# Fitting a nanobody to a DUF3861 protein

How can a binder cover oily side chains while accommodating the charges scattered among them? That is the problem posed by this largely helical site on a DUF3861 domain-containing protein from Acidobacteriaceae.

Target sequence: MYQYRITLEGLGALEGSTAVFETENHDDLFVVLGRMAGRLGLSEEETKSFGVGLKLFGEPILKHKDNALLQTMKPAFLEFMKTMKEQIIAQEKAAQEAEAAK

Starting nanobody: QVQLQESGGGLVQAGGSLRLSCAASGRTYSVAFIGWFRQAPGKEREFVATVSWRIDLTVYADFVKGRFTLSRDNAKNMVYLQMNSLKPEDTAVYYCGADTVRKLFGPRDDFDYWGQGTQVTVSS

Backbone model:
């Protein structure tokens, strides 16, 4: 279980606003971000936002089996994760095959 | 099919500096990270630093404490580890490694390809 400290710092109109909290995740989020990068049609900043958000969102859903609200999302979340992983792997496999064919 | 060749190791006095280089070749399009690990005699290989090949994301081990800086040059397929303020405890064989996308999740040290290593020796 990896531990993280998350800092949310307001910019522009929200300058001076800060929230800090700690969280745990079973995955190395830095590894997740690097493996997603360039493979989901997202910008660099969108990749960081999406990857961190995805893992933070998912952890409570997977952990709290008795929370009725979170469990309504679990089937869709698991299917989304599966589809996303398959697409990333399929794109990487196609790129390897295209390079080999040259 | 990624090949990695380290260079820049050697003998240096405590407090000195070295710059390690890692040349990547082959199918680098599938590389997610290139990073450095080290192994001292009788110890397990330990993480030093990695850099994402595609985005501005660099990760350092805690013991680095700003002494080492990792950078990349994608045009030359090179990764550099600038090591400053070296200590005798930094003495080890330094390995360059490449992590390719085989799975989205997994541990930081699950790299696919490794170089042969370069010796760094820091004398007191």
């Amino acid at each position: 279980m990896y531990q993280y400290r998350i800092t949310l710092e307001g910019l522009g109109a929200l300058e001076g606003s800060t929230a800090v909290f700690e969280t745990e995740n079973h995955d190395d989020l830095f590894v997740v971000l690097g493996r997603m990068a360039g493979r989901l049609g997202l910008s660099e900043e969108e990749t960081k936002s999406f990857g961190v958000g995805l893992k933070l969102f998912g952890e409570p859903i997977l952990k709290h089996k008795d929370n009725a609200l979170l469990q309504t999302m679990k089937p869709a979340f698991l299917e989304f994760m599966k589809t996303m992983k398959e697409q990333i792997i399929a794109q990487e496999k196609a790129a390897q095959e295209a390079e080999a064919a040259k | 099919q990624v090949q990695l060749q380290e260079s820049g190791g050697g003998l240096v006095q405590a407090g000195g500096s070295l710059r390690l280089s890692c040349a990547a070749s082959g199918r680098t399009y599938s590389v997610a990270f290139i990073g450095w690990f080290r192994q001292a005699p009788g110890k397990e290989r330990e993480f030093v630093a990695t850099v994402s090949w595609r985005i501005d994301l660099t990760v350092y081990a805690d013991f680095v404490k700003g002494r080492f800086t990792l950078s990349r040059d994608n045009a030359k397929n090179m990764v550099y580890l600038q090591m400053n303020s070296l200590k005798p405890e930094d003495t080890a064989v330094y390995y360059c490694g490449a992590d390719t996308v085989r799975k989205l999740f997994g541990p930081r040290d699950d790299f696919d390809y490794w170089g042969q290593g370069t010796q760094v020796t820091v004398s007191s």

Every structure and binding effect here is computed rather than measured. Numbering runs sequentially along each chain, not by an antibody scheme. Each variant makes replacements in the parent, the best nanobody so far.

## 1. Position 101

Problem: What does Val101→Asp do in CDR3?

Solution: It is predicted to destabilize the complex, and no reliable pose emerges. Valine rests against the target's Arg39. An acid might seem a natural partner, but it may sacrifice useful nonpolar contact.

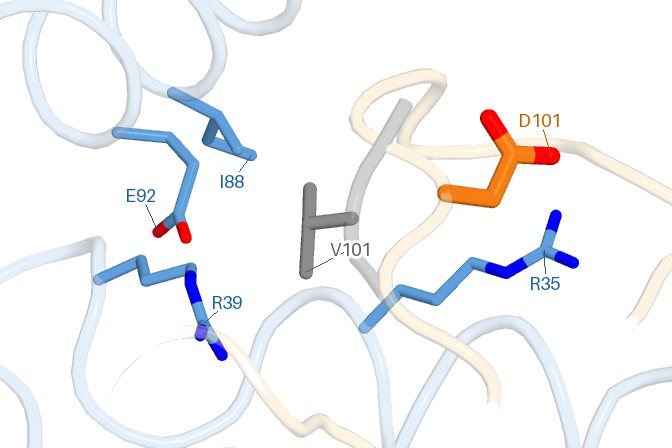
Val101→Asp is overlaid on the parent's pose near Arg35 and Arg39, with the old side chain gray, the new one orange and target residues blue. These views use one predicted model apiece and draw its polar contacts as dashes; the discussion ignores those that don't recur across predictions.

## 2. Positions 29 and 55

Problem: How do Tyr29→Trp in CDR1 and Ile55→Tyr in CDR2 fare?

Solution: Predicted binding is weaker, and the pose is uncertain. Tyr29 lies along the target's Ala95, Gln96 and Glu99, while Ile55 meets its Ala37 and Glu44. Either larger side chain could cause crowding.

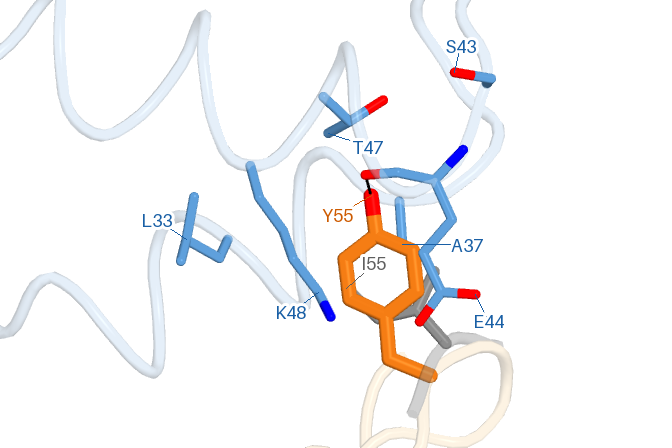
Ile55→Tyr is shown near target Ala37, Glu44 and Lys48.

## 3. Positions 29 and 56

Problem: What follows from Tyr29→Glu in CDR1 with Asp56→Ile in CDR2?

Solution: The pair is predicted to destabilize the complex, leaving no trustworthy pose. Glutamate would put negative charge near the target's Glu99, and branched isoleucine might disturb Asp56's backbone hydrogen bond to target Glu44. Either could be responsible.

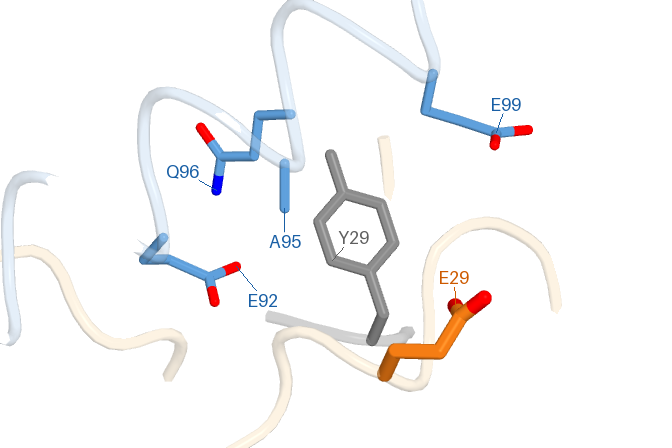
Tyr29→Glu is shown beside target Glu92, Ala95, Gln96 and Glu99.

## 4. Position 107

Problem: Does Pro107→Ile suit CDR3?

Solution: Predicted binding weakens, with no dependable pose. Proline only grazes the target's Arg35, so isoleucine's bulk or backbone preferences may matter more than any lost contact.

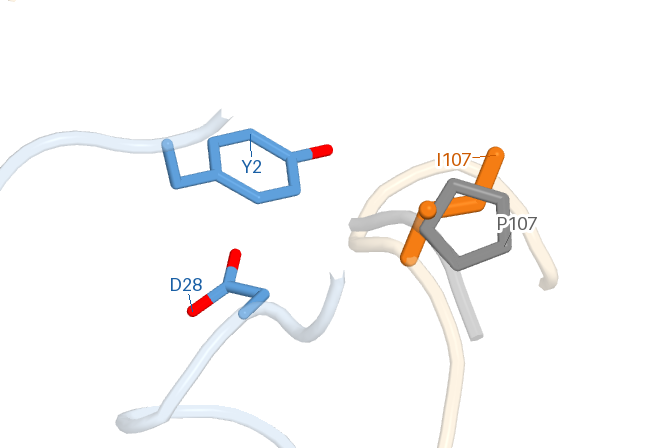
Pro107→Ile is shown near target Tyr2 and Asp28.

## 5. Position 52

Problem: What is the effect of Ser52→Gln in CDR2?

Solution: This variant is predicted to destabilize the complex and cannot be placed with confidence. Serine just reaches the target's Gly34, where the longer glutamine may not fit.

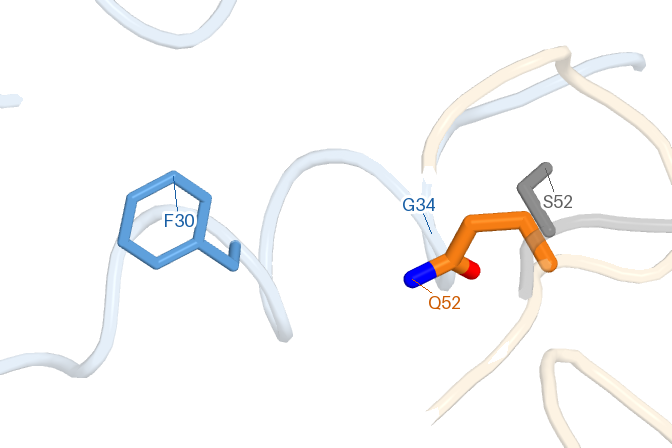
Ser52→Gln is shown by target Phe30 and Gly34.

## 6. Positions 27 and 33

Problem: What happens with Arg27→Asn and Phe33→Asn in CDR1?

Solution: Predicted binding is stronger, and this variant becomes the parent. Phe33 lies against the target's Val31 and Gly34; Asn33 keeps the Val31 contact and hydrogen-bonds to its backbone. Asn27 gives up arginine's bond to the target's Gln96 backbone, while the nanobody's Val101 gains contact with target Arg35 and Ile88. The new bond at position 33 plausibly helps, though neither replacement is tested alone.

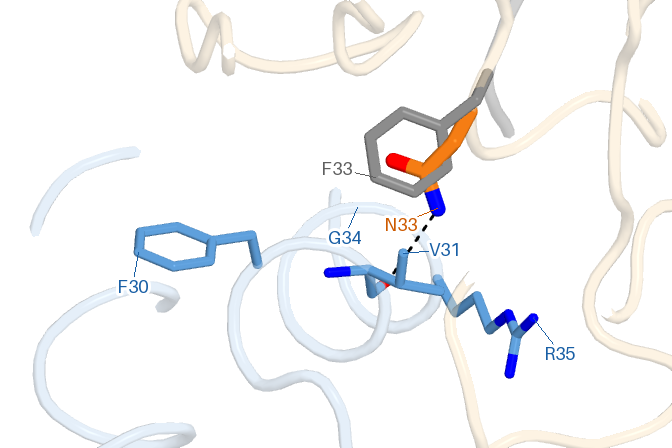
Phe33→Asn is shown against target Val31, Gly34 and Arg35.

## 7. Positions 33 and 55

Problem: How does the complex respond to Asn33→Asp in CDR1 and Ile55→Leu in CDR2?

Solution: Together they are predicted to destabilize it. Aspartate lacks asparagine's hydrogen-bond donor and loses the bond to the target's Val31 backbone. Leu55 keeps isoleucine's contacts and adds target Thr47, but neighboring Asp56 loses its bond to target Glu44. Either loss could contribute.

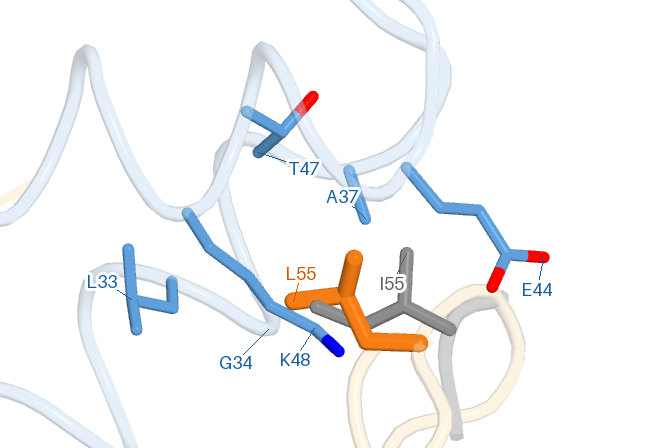
Ile55→Leu is shown among target Leu33, Ala37, Glu44, Thr47 and Lys48.

## 8. Position 52

Problem: What does Ser52→Ala do in CDR2?

Solution: It is predicted to stabilize the complex and is carried forward. Serine brushes the target's Gly34 and Ala37, alanine only Gly34, and the nanobody's Arg54 gains a hydrogen bond to the target's Gly38 backbone. Together with the glutamine result, this suggests that a small side chain lets the loop settle.

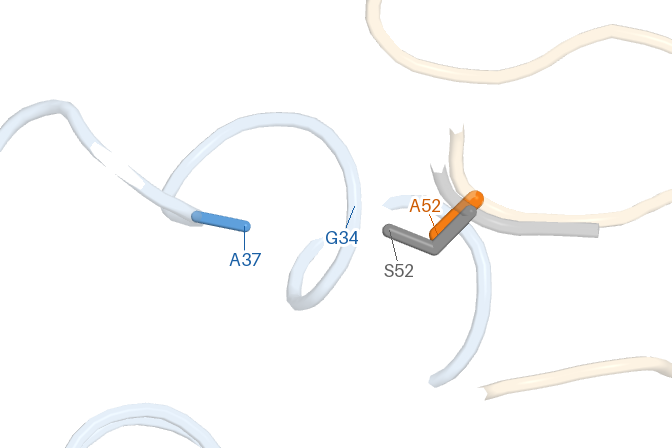
Ser52→Ala is shown beside target Gly34 and Ala37.

## 9. Positions 57 and 100

Problem: What comes of Leu57→Ile in CDR2 with Thr100→Asn in CDR3?

Solution: Stronger predicted binding makes this the next parent. Ile57 covers the target's Phe30 and Leu33 as leucine does, and position 100 remains peripheral. Elsewhere, the nanobody's Gln1 and Asn27 gain hydrogen bonds to target Gln96 and Glu92, respectively, while its Ser30 and Arg54 lose bonds. The local contacts do not explain the gain.

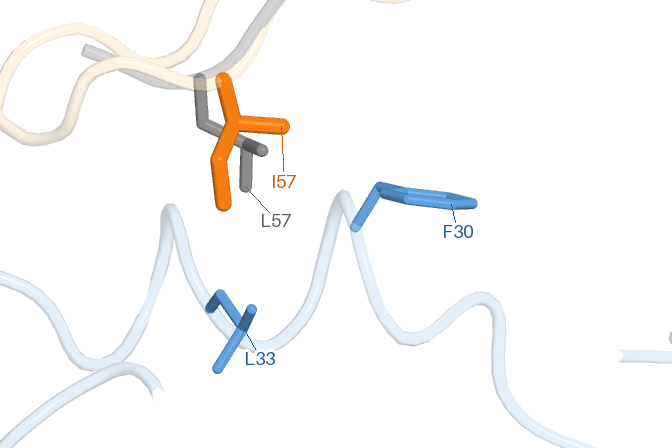
Leu57→Ile is shown against target Phe30 and Leu33.

## 10. Position 32

Problem: How does Ala32→Pro fare in CDR1?

Solution: Predicted binding is weaker. Both residues contact the target's Arg35, but the nanobody's Gln1 and Asn27 lose their hydrogen bonds to target Gln96. Proline's constrained backbone may shift the loop.

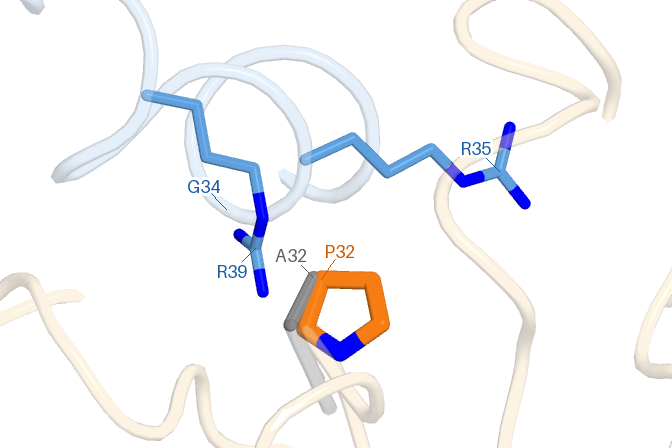
Ala32→Pro is shown near target Gly34, Arg35 and Arg39.

## 11. Position 105

Problem: What is the result of Phe105→Pro in CDR3?

Solution: The replacement is predicted to destabilize the complex. Proline keeps the backbone hydrogen bond to the target's Arg35 and the contact with its Asp27, but no longer reaches its Val32, Lys55, Met81, Met84 or Lys85. Emptying this largely nonpolar pocket is the likely cost.

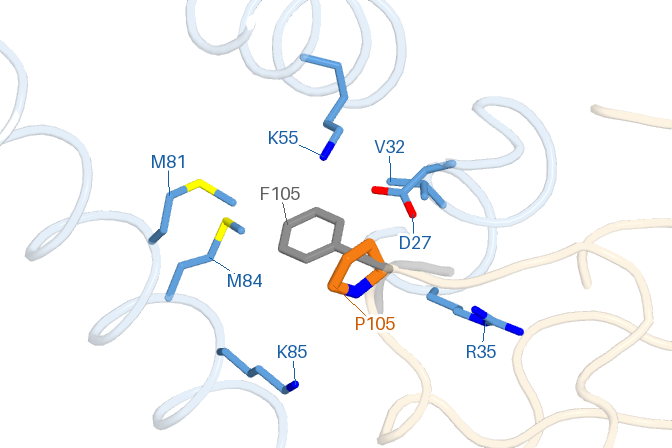
Phe105→Pro is shown among target Val32, Lys55, Met81, Met84 and Lys85.

## 12. Position 107

Problem: Does Pro107→Gly suit CDR3?

Solution: Predicted binding strengthens, and glycine joins the parent. Both residues only skim the target around its Tyr2, Asp28 and Arg35. The nanobody's Asp110 gains a salt bridge to target Arg35, although its Arg108 loses some packing. Glycine may allow a loop shape that neither proline nor isoleucine favors.

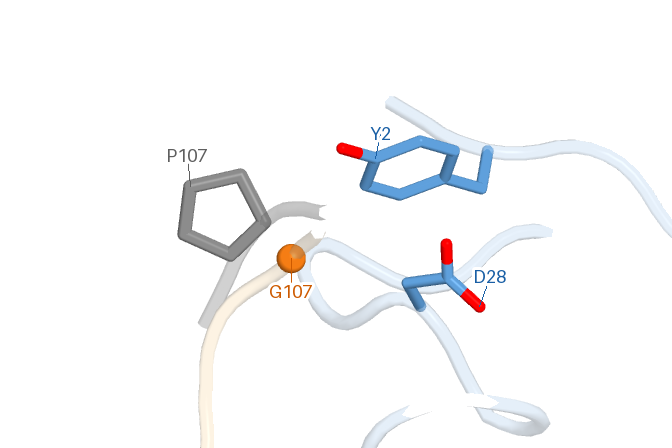
Pro107→Gly is shown near target Tyr2 and Asp28.

## 13. Positions 26 and 33

Problem: What do Gly26→Arg and Asn33→Arg do in CDR1?

Solution: Predicted binding is much weaker. Arg33 loses the hydrogen bond to the target's Val31 backbone and brings positive charge close to its Arg35. Arg26, like glycine, hardly reaches target Glu99, while neighboring Asn27 loses its bonds to target Glu92 and Gln96. Repulsion and loop distortion may both contribute.

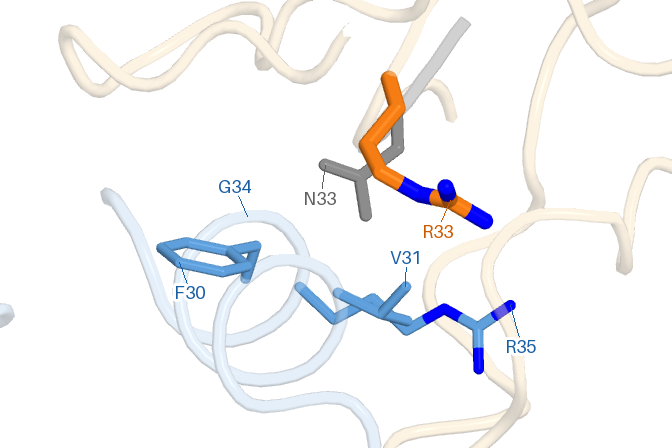
Asn33→Arg is shown beside target Val31 and Arg35.

## 14. Positions 32 and 105

Problem: How do Ala32→Leu in CDR1 and Phe105→Tyr in CDR3 fare?

Solution: They are predicted to destabilize the complex severely, and no credible pose remains. Leucine could crowd the target's Arg35, where alanine sits, or tyrosine could bury an unpaired hydroxyl near its Val32 and Met81. The effects cannot be separated.

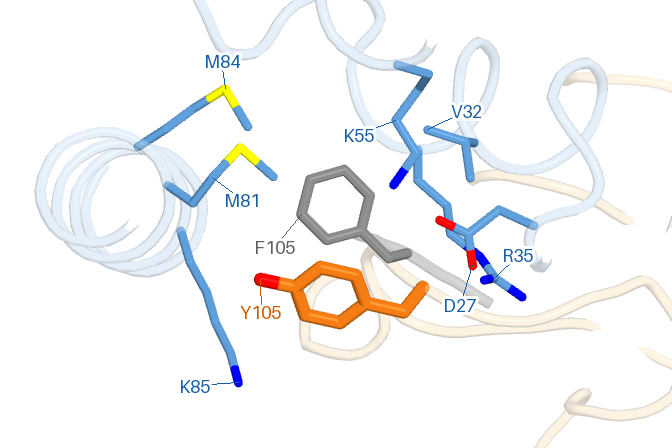
Phe105→Tyr is shown among target Asp27, Val32, Lys55 and Met81.

## 15. Position 56

Problem: What follows from Asp56→Asn in CDR2?

Solution: Predicted binding is essentially unchanged, so the parent keeps aspartate. Both residues hydrogen-bond to the target's Glu44 through their own backbone, which may be why the charge matters little.

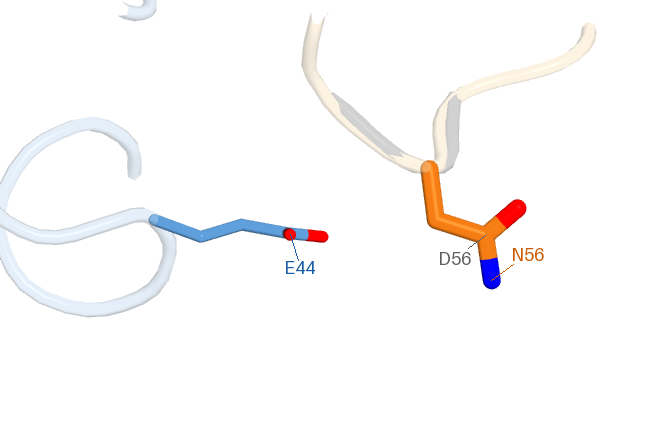
Asp56→Asn is shown next to target Glu44.

## 16. Positions 33 and 102

Problem: What happens with Asn33→Ile in CDR1 and Arg102→Thr in CDR3?

Solution: The pair is predicted to destabilize the complex. Ile33 contacts the target's Val31 and Gly34 but cannot supply asparagine's hydrogen bond. Thr102 still touches target Glu92, yet loses arginine's salt bridge to it and the contact with target Ile89. Both losses may count.

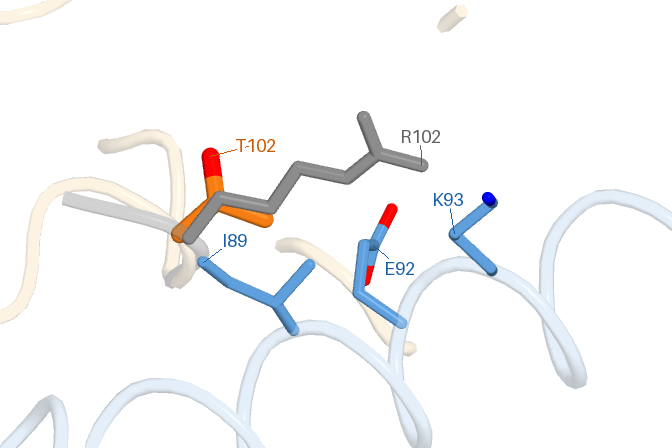
Arg102→Thr is shown near target Ile89, Glu92 and Lys93.

## What does this target want?

The best design is variant 12, carrying Arg27→Asn, Phe33→Asn, Ser52→Ala, Leu57→Ile, Thr100→Asn and Pro107→Gly. Its predicted binding is much stronger than the starting nanobody's, and its interface is modelled with confidence.

Final nanobody: QVQLQESGGGLVQAGGSLRLSCAASGNTYSVANIGWFRQAPGKEREFVATVAWRIDITVYADFVKGRFTLSRDNAKNMVYLQMNSLKPEDTAVYYCGADNVRKLFGGRDDFDYWGQGTQVTVSS

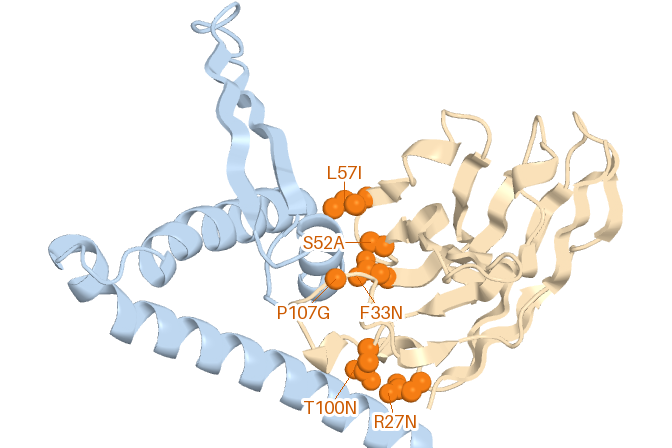
The final complex shows the target in pale blue and the nanobody in pale orange, with side chains that differ from the start as orange spheres.

The predictions favor nonpolar anchors: Phe105 against the target's Val32 and Met81, and Val101 and Leu104 against its Ile88. In CDR2, Ile55 meets target Ala37, while Ile57 and Val59 cover target Phe30.

Around these, the model pairs charges and polar groups. The nanobody's Asp99 and Asp110 form salt bridges with target Arg35, its Arg102 with target Glu92, and its Arg108 with target Asp28. Asn33 hydrogen-bonds to the target's Val31 backbone, while Asn27 and Tyr29 engage the helix bearing its Gln91, Glu92 and Gln96.

Within the nanobody, the predictions favor small residues at 52 and 107 and accept aspartate or asparagine at 56. They argue against glutamine at 52, isoleucine at 107, aspartate at 101 and proline at 32 or 105. On the less certain evidence of paired replacements, they also discourage added bulk at 32 and any exchange of Tyr29, Ile55 or Asn33, especially one placing positive charge beside the target's Arg35.